# Study guide: binder changes against a transposase IS200-like domain

The target is a Transposase IS200-like domain-containing protein from Bacteria.

Target sequence: MPKRRIILANNEIYHIYNKSVANEEIFGNKRNINFTLKLINYYRYPQKLRFSKFKILGSDARKTYWEGVLTKNPFVEIFAYSILPNHYHLLLKQLSDNGIRKFIANFQNSFAKYFNIKYDRRGSLFLNAFRGKRVDNDNILLHVSRYIHLNPVTSYLINLHELENEATTSFPIYMGKKYLEFVNPELIWGIMGSKEKYKKFVFDQEDYQKRLSIIKSFIQR

Starting binder sequence: HRMSRAEREDELEALISKLEVLLIAAADNDDPSDATKRAYSARVDALSEQALDLIYALLRNADDDEEDELDIAEAHVRDLKRDVKGFIRSR

The structures are predicted, and each verdict on binding is computed from them, not measured.

## Step 1: S17E

Q: In the starting design, binder residue Ser17 in helix 1 becomes Glu, trading a small polar side chain for a longer, negatively charged one. How does the change fare?

A: S17E is predicted to be harmful, so the starting design remains the best design so far. Ser17 has no lasting contact with the target, so no obvious partner is given up. With Glu17, the model no longer settles on a trustworthy placement of the binder. The contacts don't explain why.

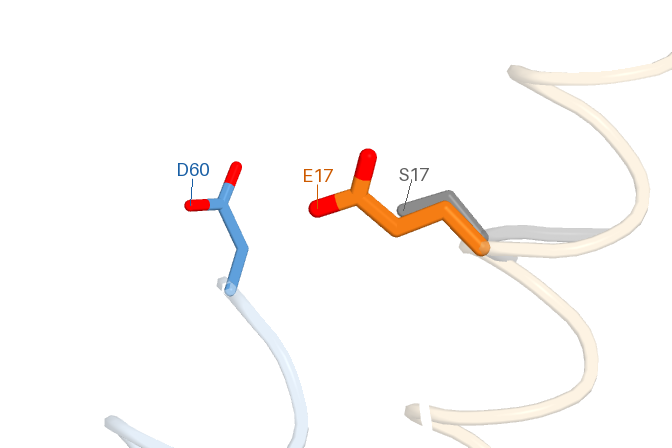
Close-up of S17E, with the old side chain in gray, the new one in orange and the target's Asp60 in blue. These views use one predicted model apiece and draw its polar contacts as dashes; the description keeps to bonds found in a majority of the models.

## Step 2: L23M

Q: Binder residue Leu23, also in helix 1, becomes Met. Both side chains are nonpolar, but Met is unbranched and more flexible. Does the swap matter?

A: The variant is expected to be a weaker binder, and the change is dropped. Leu23 rests against the target's Leu49, one nonpolar side chain against another. Met23 gives no reliable placement from which to read a replacement contact. Since Met is nonpolar too, the difference may lie in shape rather than polarity, though that is only an inference.

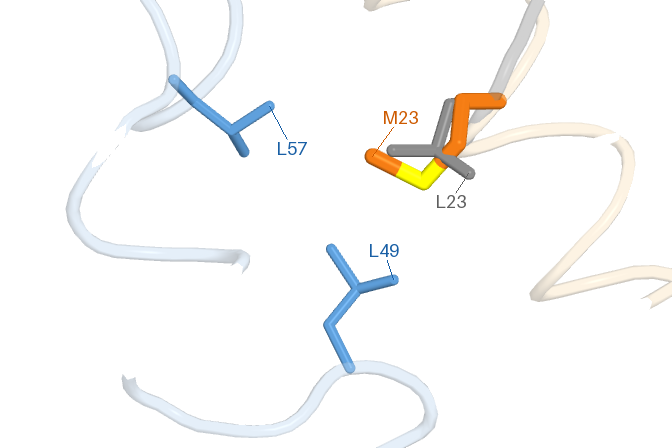
Close-up of L23M with the target's Leu49 and Leu57.

## Step 3: D30Q

Q: Binder residue Asp30 sits in the loop after helix 1. Here it becomes Gln, which is polar but uncharged. What follows?

A: Predicted binding is weaker, and Asp30 stays. In the best design so far, Asp30 forms a salt bridge with the target's Lys48. Gln30 cannot form one, because it carries no charge, and the model finds no dependable arrangement for the variant. Losing the attraction between opposite charges probably contributes.

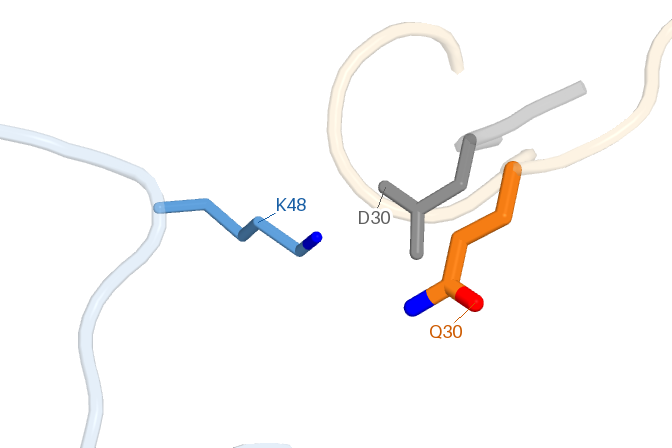
Close-up of D30Q with the target's Lys48.

## Step 4: L23I and D28S

Q: Two helix 1 residues of the binder change together: Leu23 becomes Ile, a nonpolar side chain branched differently, and Asp28 becomes Ser, which is smaller and uncharged. How does the pair do?

A: Together the changes are predicted to be harmful, and neither is kept. Beforehand, Leu23 lies against the target's Leu49, while Asp28 only grazes the target's Lys48 and Lys72. Afterward, neither new residue has a placement the model can vouch for. The result belongs to the pair, and the step cannot say which change costs more.

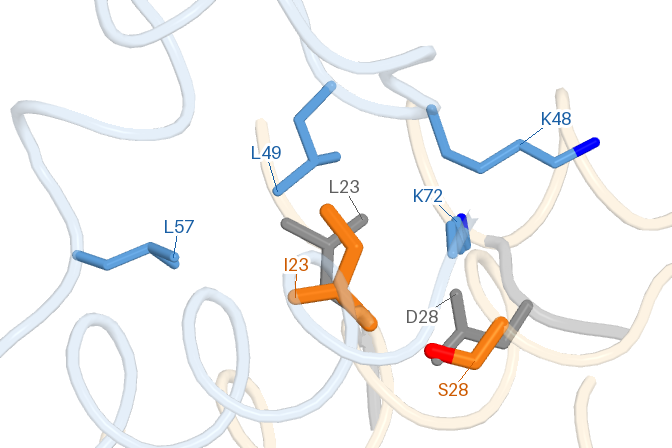
Close-up of L23I and D28S with the target's Lys48, Leu49, Leu57 and Lys72.

## Step 5: D28L

Q: Binder residue Asp28, near the end of helix 1, becomes Leu. A negative charge gives way to a nonpolar side chain, with lysines on the target nearby. Is that a good trade?

A: D28L is predicted to be helpful, and the variant becomes the best design so far. Asp28 makes only slight contact with the target's Lys48 and Lys72, whereas Leu28 settles against the target's Tyr65. Elsewhere, the binder's Ile24 now reaches the target's Thr64, and its Phe87 touches Lys48. A likely reason is that a nonpolar side chain suits the aromatic surface of Tyr65 better than a charged one does.

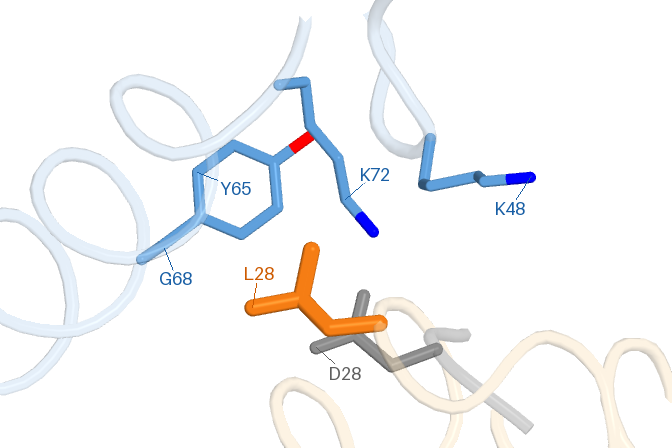
Close-up of D28L with the target's Lys48, Tyr65, Gly68 and Lys72.

## Step 6: I24V

Q: With Leu28 in place, binder residue Ile24 in helix 1 becomes Val, which is still nonpolar and branched but slightly smaller. Does so small a trim register?

A: Predicted binding is much stronger, and Val24 is carried forward. The neighbors stay the same: both Ile24 and Val24 lie against the target's Ala61, Thr64 and Tyr65. Leu28 additionally meets the target's Gly68, while the binder's Arg82 comes near the target's Lys53, a pairing of like charges that should not help. The smaller side chain may simply fit better here, but the contacts alone do not account for so large a gain.

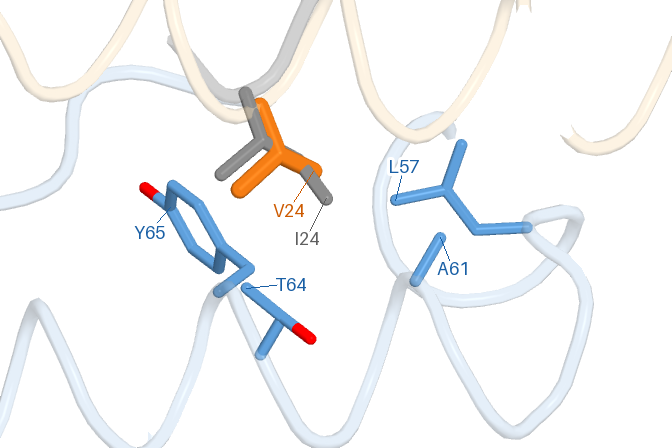
Close-up of I24V with the target's Leu57, Ala61, Thr64 and Tyr65.

## Step 7: L28D

Q: Binder residue Leu28 becomes Asp, returning this helix 1 position to its original residue, now alongside Val24. What happens?

A: The change is predicted to be severely harmful, and Leu28 stays. Leu28 lies against the target's Tyr65 and Gly68; with Asp28, the model offers no placement firm enough to interpret. This agrees with the gain seen when Leu first replaced Asp. The likely reason is that a charged side chain is a poor substitute in a nonpolar contact.

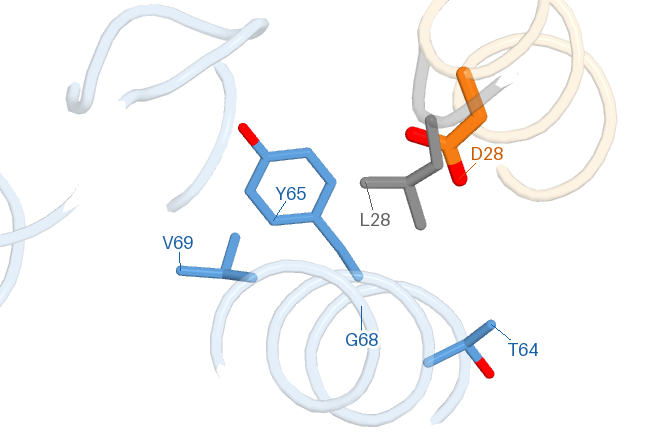
Close-up of L28D with the target's Thr64, Tyr65, Gly68 and Val69.

## Step 8: F87D

Q: Binder residue Phe87, in helix 3, becomes Asp. A large aromatic side chain is replaced by a small, negatively charged one, and a target lysine is close by. Could the charge make up for the lost ring?

A: No; the variant is expected to be a much weaker binder, and Phe87 is retained. Phe87 covers the target's Lys48 and Leu49, but Asp87 keeps no lasting contact with the target, not even a salt bridge with Lys48. Presumably a small charged residue cannot replace the nonpolar contact with Leu49.

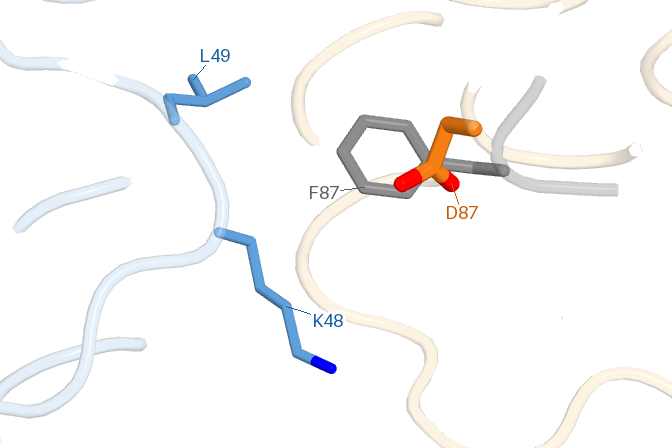
Close-up of F87D with the target's Lys48 and Leu49.

## Step 9: E20F and D30E

Q: Binder residue Glu20 in helix 1 becomes Phe, exchanging charge for an aromatic ring, while Asp30 in the loop becomes Glu, which keeps the charge on a longer side chain. How does the combination fare?

A: Predicted binding is much weaker, and both changes are set aside. Glu20 touches the target's Leu57, and its side chain hydrogen-bonds to the backbone of the target's Gly58. Asp30 forms salt bridges with the target's Lys48 and Lys72. The model gives no secure placement for Phe20 or Glu30. Phe cannot make a side-chain hydrogen bond like Glu's, which may be part of the loss, but the two changes are not separated here.

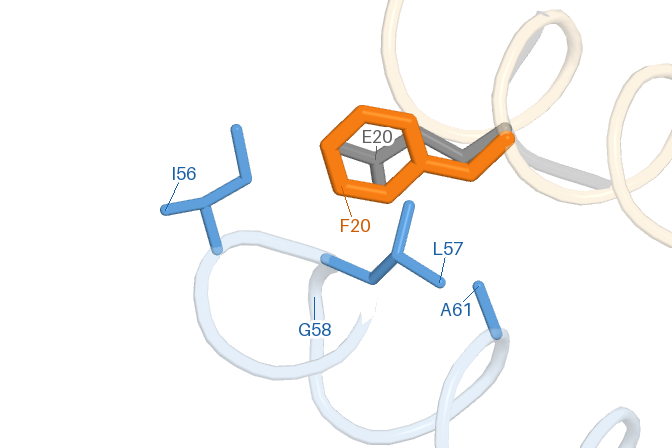
Close-up of E20F, with the variant laid onto the earlier design's pose, and the target's Ile56, Leu57, Gly58 and Ala61.

## Step 10: V21L and H76Y

Q: Binder residue Val21 in helix 1 becomes Leu, a slightly larger nonpolar side chain, and His76 in helix 3 becomes Tyr, a larger aromatic one. What does the pair do?

A: The pair is predicted to be helpful, and both changes enter the best design so far. Val21 has no lasting contact with the target, while Leu21 reaches the target's Ala61 and Thr64. At position 76, both His and Tyr lie against the target's Ile56. The binder's Arg82 also no longer sits near the target's Lys53, removing a like-charge pairing. Added nonpolar contact from Leu21 is a plausible contributor, but the step cannot divide the credit.

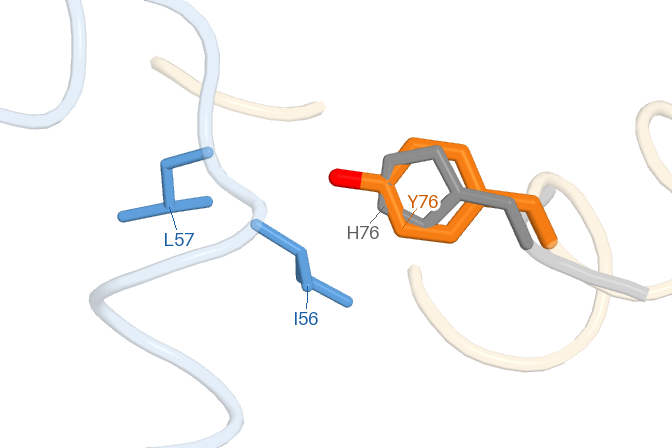
Close-up of H76Y with the target's Ile56 and Leu57.

## Step 11: L28K

Q: In the design that now carries Leu21 and Tyr76, binder residue Leu28 becomes Lys, which is long and positively charged. Can it hold the position?

A: L28K is predicted to be highly damaging, so Leu28 stays. Its contacts with the target's Tyr65 and Gly68 disappear, and Lys28 finds no stable partner of its own. The binder's Asp30 loses its salt bridge with the target's Lys72, and Arg82 is again close to the target's Lys53. A positive charge probably fits poorly beside a target surface that already has lysines.

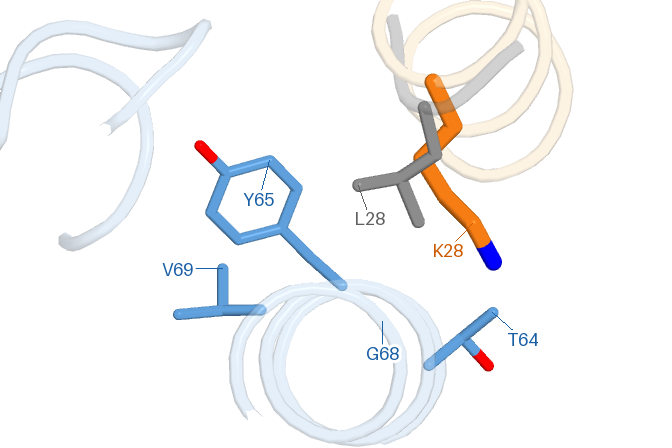
Close-up of L28K with the target's Thr64, Tyr65, Gly68 and Val69.

## Step 12: V24Y

Q: Binder residue Val24, in helix 1, becomes Tyr, which is much larger and aromatic. Is there room for it?

A: Apparently not: the variant is expected to be a far weaker binder, and Val24 is kept. Val24 lies against the target's Ala61, Thr64 and Tyr65, whereas Tyr24 leaves the model without a convincing placement. The side chain's bulk is the likely problem.

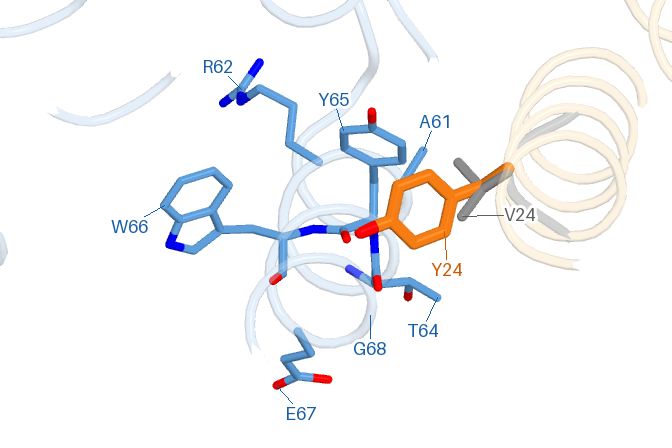
Close-up of V24Y, with the variant laid onto the earlier design's pose, and the target's Ala61, Arg62, Thr64, Tyr65, Trp66, Glu67 and Gly68.

## Step 13: V24I

Q: Binder residue Val24 becomes Ile, the residue the starting design had here, but now with Leu21, Leu28 and Tyr76 around it. Does the slightly larger side chain work in this setting?

A: Predicted binding is weaker, and Val24 remains. Ile24 touches the same target residues as Val24: Ala61, Thr64 and Tyr65. Around it, the binder's Glu20 gains contact with the target's Ala61 while Leu21 loses it. The extra size may disturb the fit slightly, which would agree with the earlier gain from Ile to Val.

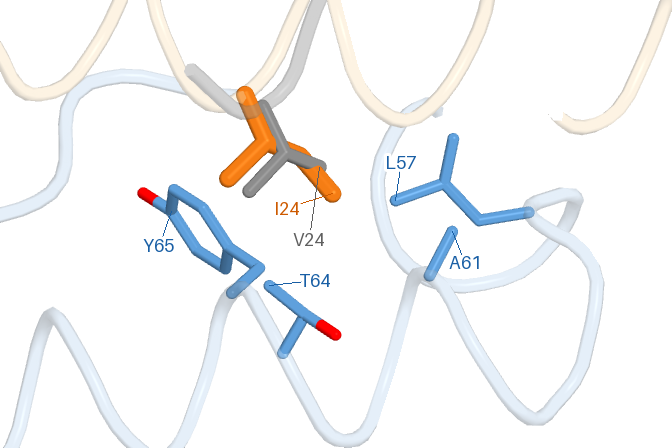
Close-up of V24I with the target's Leu57, Ala61, Thr64 and Tyr65.

## Step 14: V24I and A27I

Q: V24I is tried again, now with a second helix 1 change in the binder: Ala27 becomes Ile, a much larger nonpolar side chain. How does the pair do?

A: Together they are predicted to be strongly harmful, and neither is adopted. Ile24 keeps Val24's contacts, and Ile27 presses on the target's Lys48 and Leu49, which Ala27 only brushes. Other contacts give way: Leu28 with the target's Tyr65, Asp30 with Lys48, and Phe87 with Leu49. The bulk of Ile27 may displace these neighbors. V24I alone is also unfavorable, though less so, and A27I has not been tested alone.

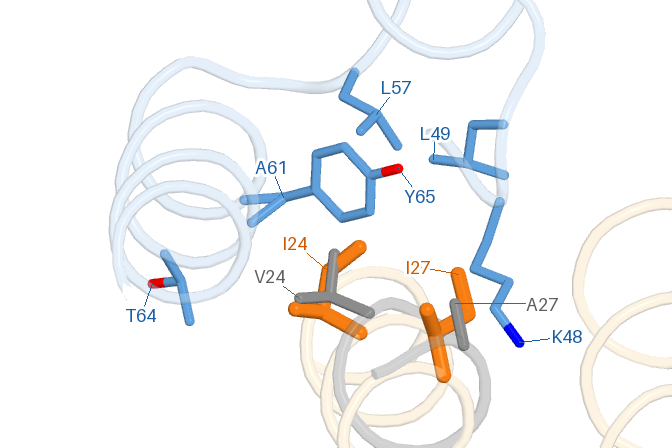
Close-up of V24I and A27I with the target's Lys48, Leu49, Leu57, Ala61, Thr64 and Tyr65.

## Step 15: F87L

Q: Binder residue Phe87 in helix 3 becomes Leu, which is smaller and not aromatic but still nonpolar. Is the ring needed?

A: Not by this prediction: the change looks harmless, with predicted binding about the same. The best design so far is left with Phe87. Leu87 makes only light contact with the target's Lys48 and Leu49, but the binder's Ala27 now meets Leu49 and Tyr65, and Leu28 reaches Val69. These new contacts may offset what the smaller side chain gives up.

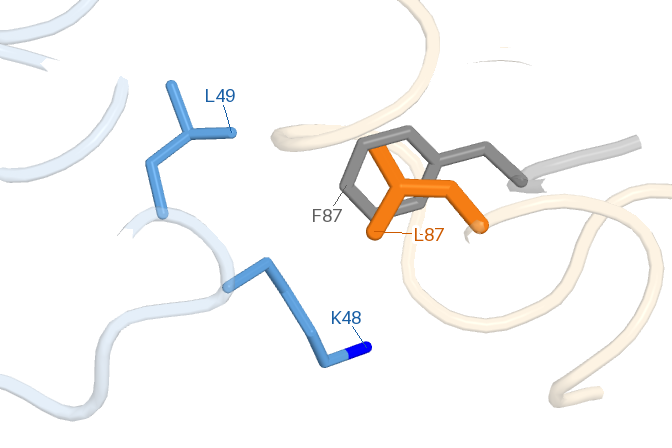
Close-up of F87L with the target's Lys48 and Leu49.

## Step 16: A27I and D30E

Q: Binder residue Ala27 in helix 1 becomes Ile, and Asp30 in the loop becomes Glu. One change adds nonpolar bulk; the other keeps the charge but lengthens the side chain. What is the result?

A: The double variant is expected to be a weaker binder, and neither change is kept. Ile27 gains firm contact with the target's Lys48, Leu49 and Tyr65. Glu30 keeps the salt bridge with the target's Lys72 but loses the one with Lys48. Leu28 also comes away from Tyr65, and Phe87 from Leu49. The binder's Arg91 is no longer close to Lys48, yet removing that like-charge pairing does not rescue the design. Crowding by Ile27 is a possible cause, but the two changes are not separated.

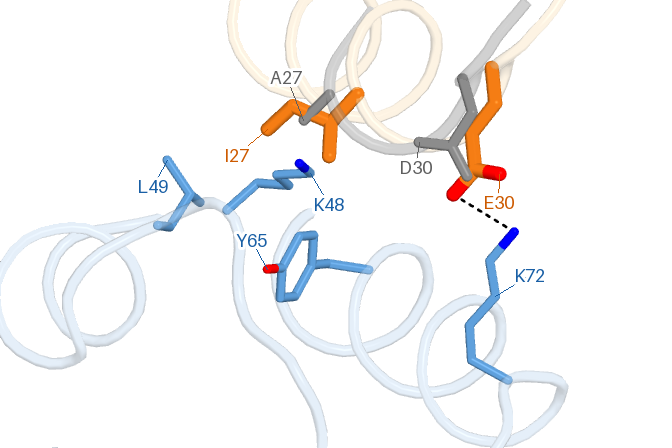
Close-up of A27I and D30E with the target's Lys48, Leu49, Tyr65 and Lys72.

## The best design overall

The best design overall is the one reached at step 10. It carries V21L, I24V, D28L and H76Y, and its predicted binding is much stronger than that of the starting design.

Final binder sequence: HRMSRAEREDELEALISKLELLLVAAALNDDPSDATKRAYSARVDALSEQALDLIYALLRNADDDEEDELDIAEAYVRDLKRDVKGFIRSR

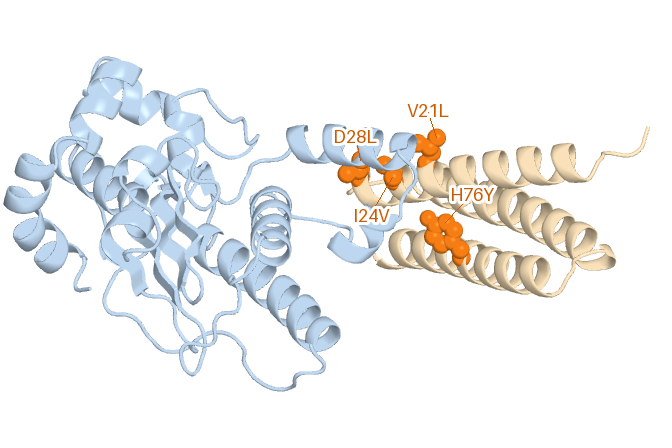
The whole final complex, with the target in pale blue, the binder in pale orange and the side chains that differ from the start as orange spheres.

## What this target wants from a binder

The predictions favor a nonpolar face on helix 1, set against the target's Leu49, Ala61, Thr64 and Tyr65. Position 28 gives the clearest lesson: Leu is favored, while Asp and Lys are both strongly disfavored. Position 24 favors the compact Val; Ile is weaker despite touching the same residues, and Tyr is far worse. At position 23, Leu is the safest choice, since Met is predicted to be weaker and Ile does poorly in a pair. Leu at position 21 is promising, but it was tested only alongside H76Y, so its own share is unknown. The same holds for Tyr at position 76, which lies against the target's Ile56.

Charge appears useful where it meets the target's lysines. Position 30 favors Asp, which pairs with Lys48 and Lys72; uncharged Gln is weaker, and Glu appears only in unfavorable pairs. Asp83 pairs with Lys53 and is worth keeping, though it was never varied. Glu20 offers contact with Leu57 and a hydrogen bond to the backbone of Gly58, but its replacement by Phe was tested only together with D30E.

Position 87, in helix 3, needs a nonpolar side chain: Phe and Leu are predicted to be about equal, while Asp is far worse.

The things to avoid are charge at positions 28 and 87, extra bulk at position 24, and positive groups facing the target's lysines. Added bulk at position 27 also calls for caution, because Ile there appears only in weaker double variants. Finally, S17E is a reminder that a position without a lasting target contact can still matter in prediction, for reasons the contacts do not show.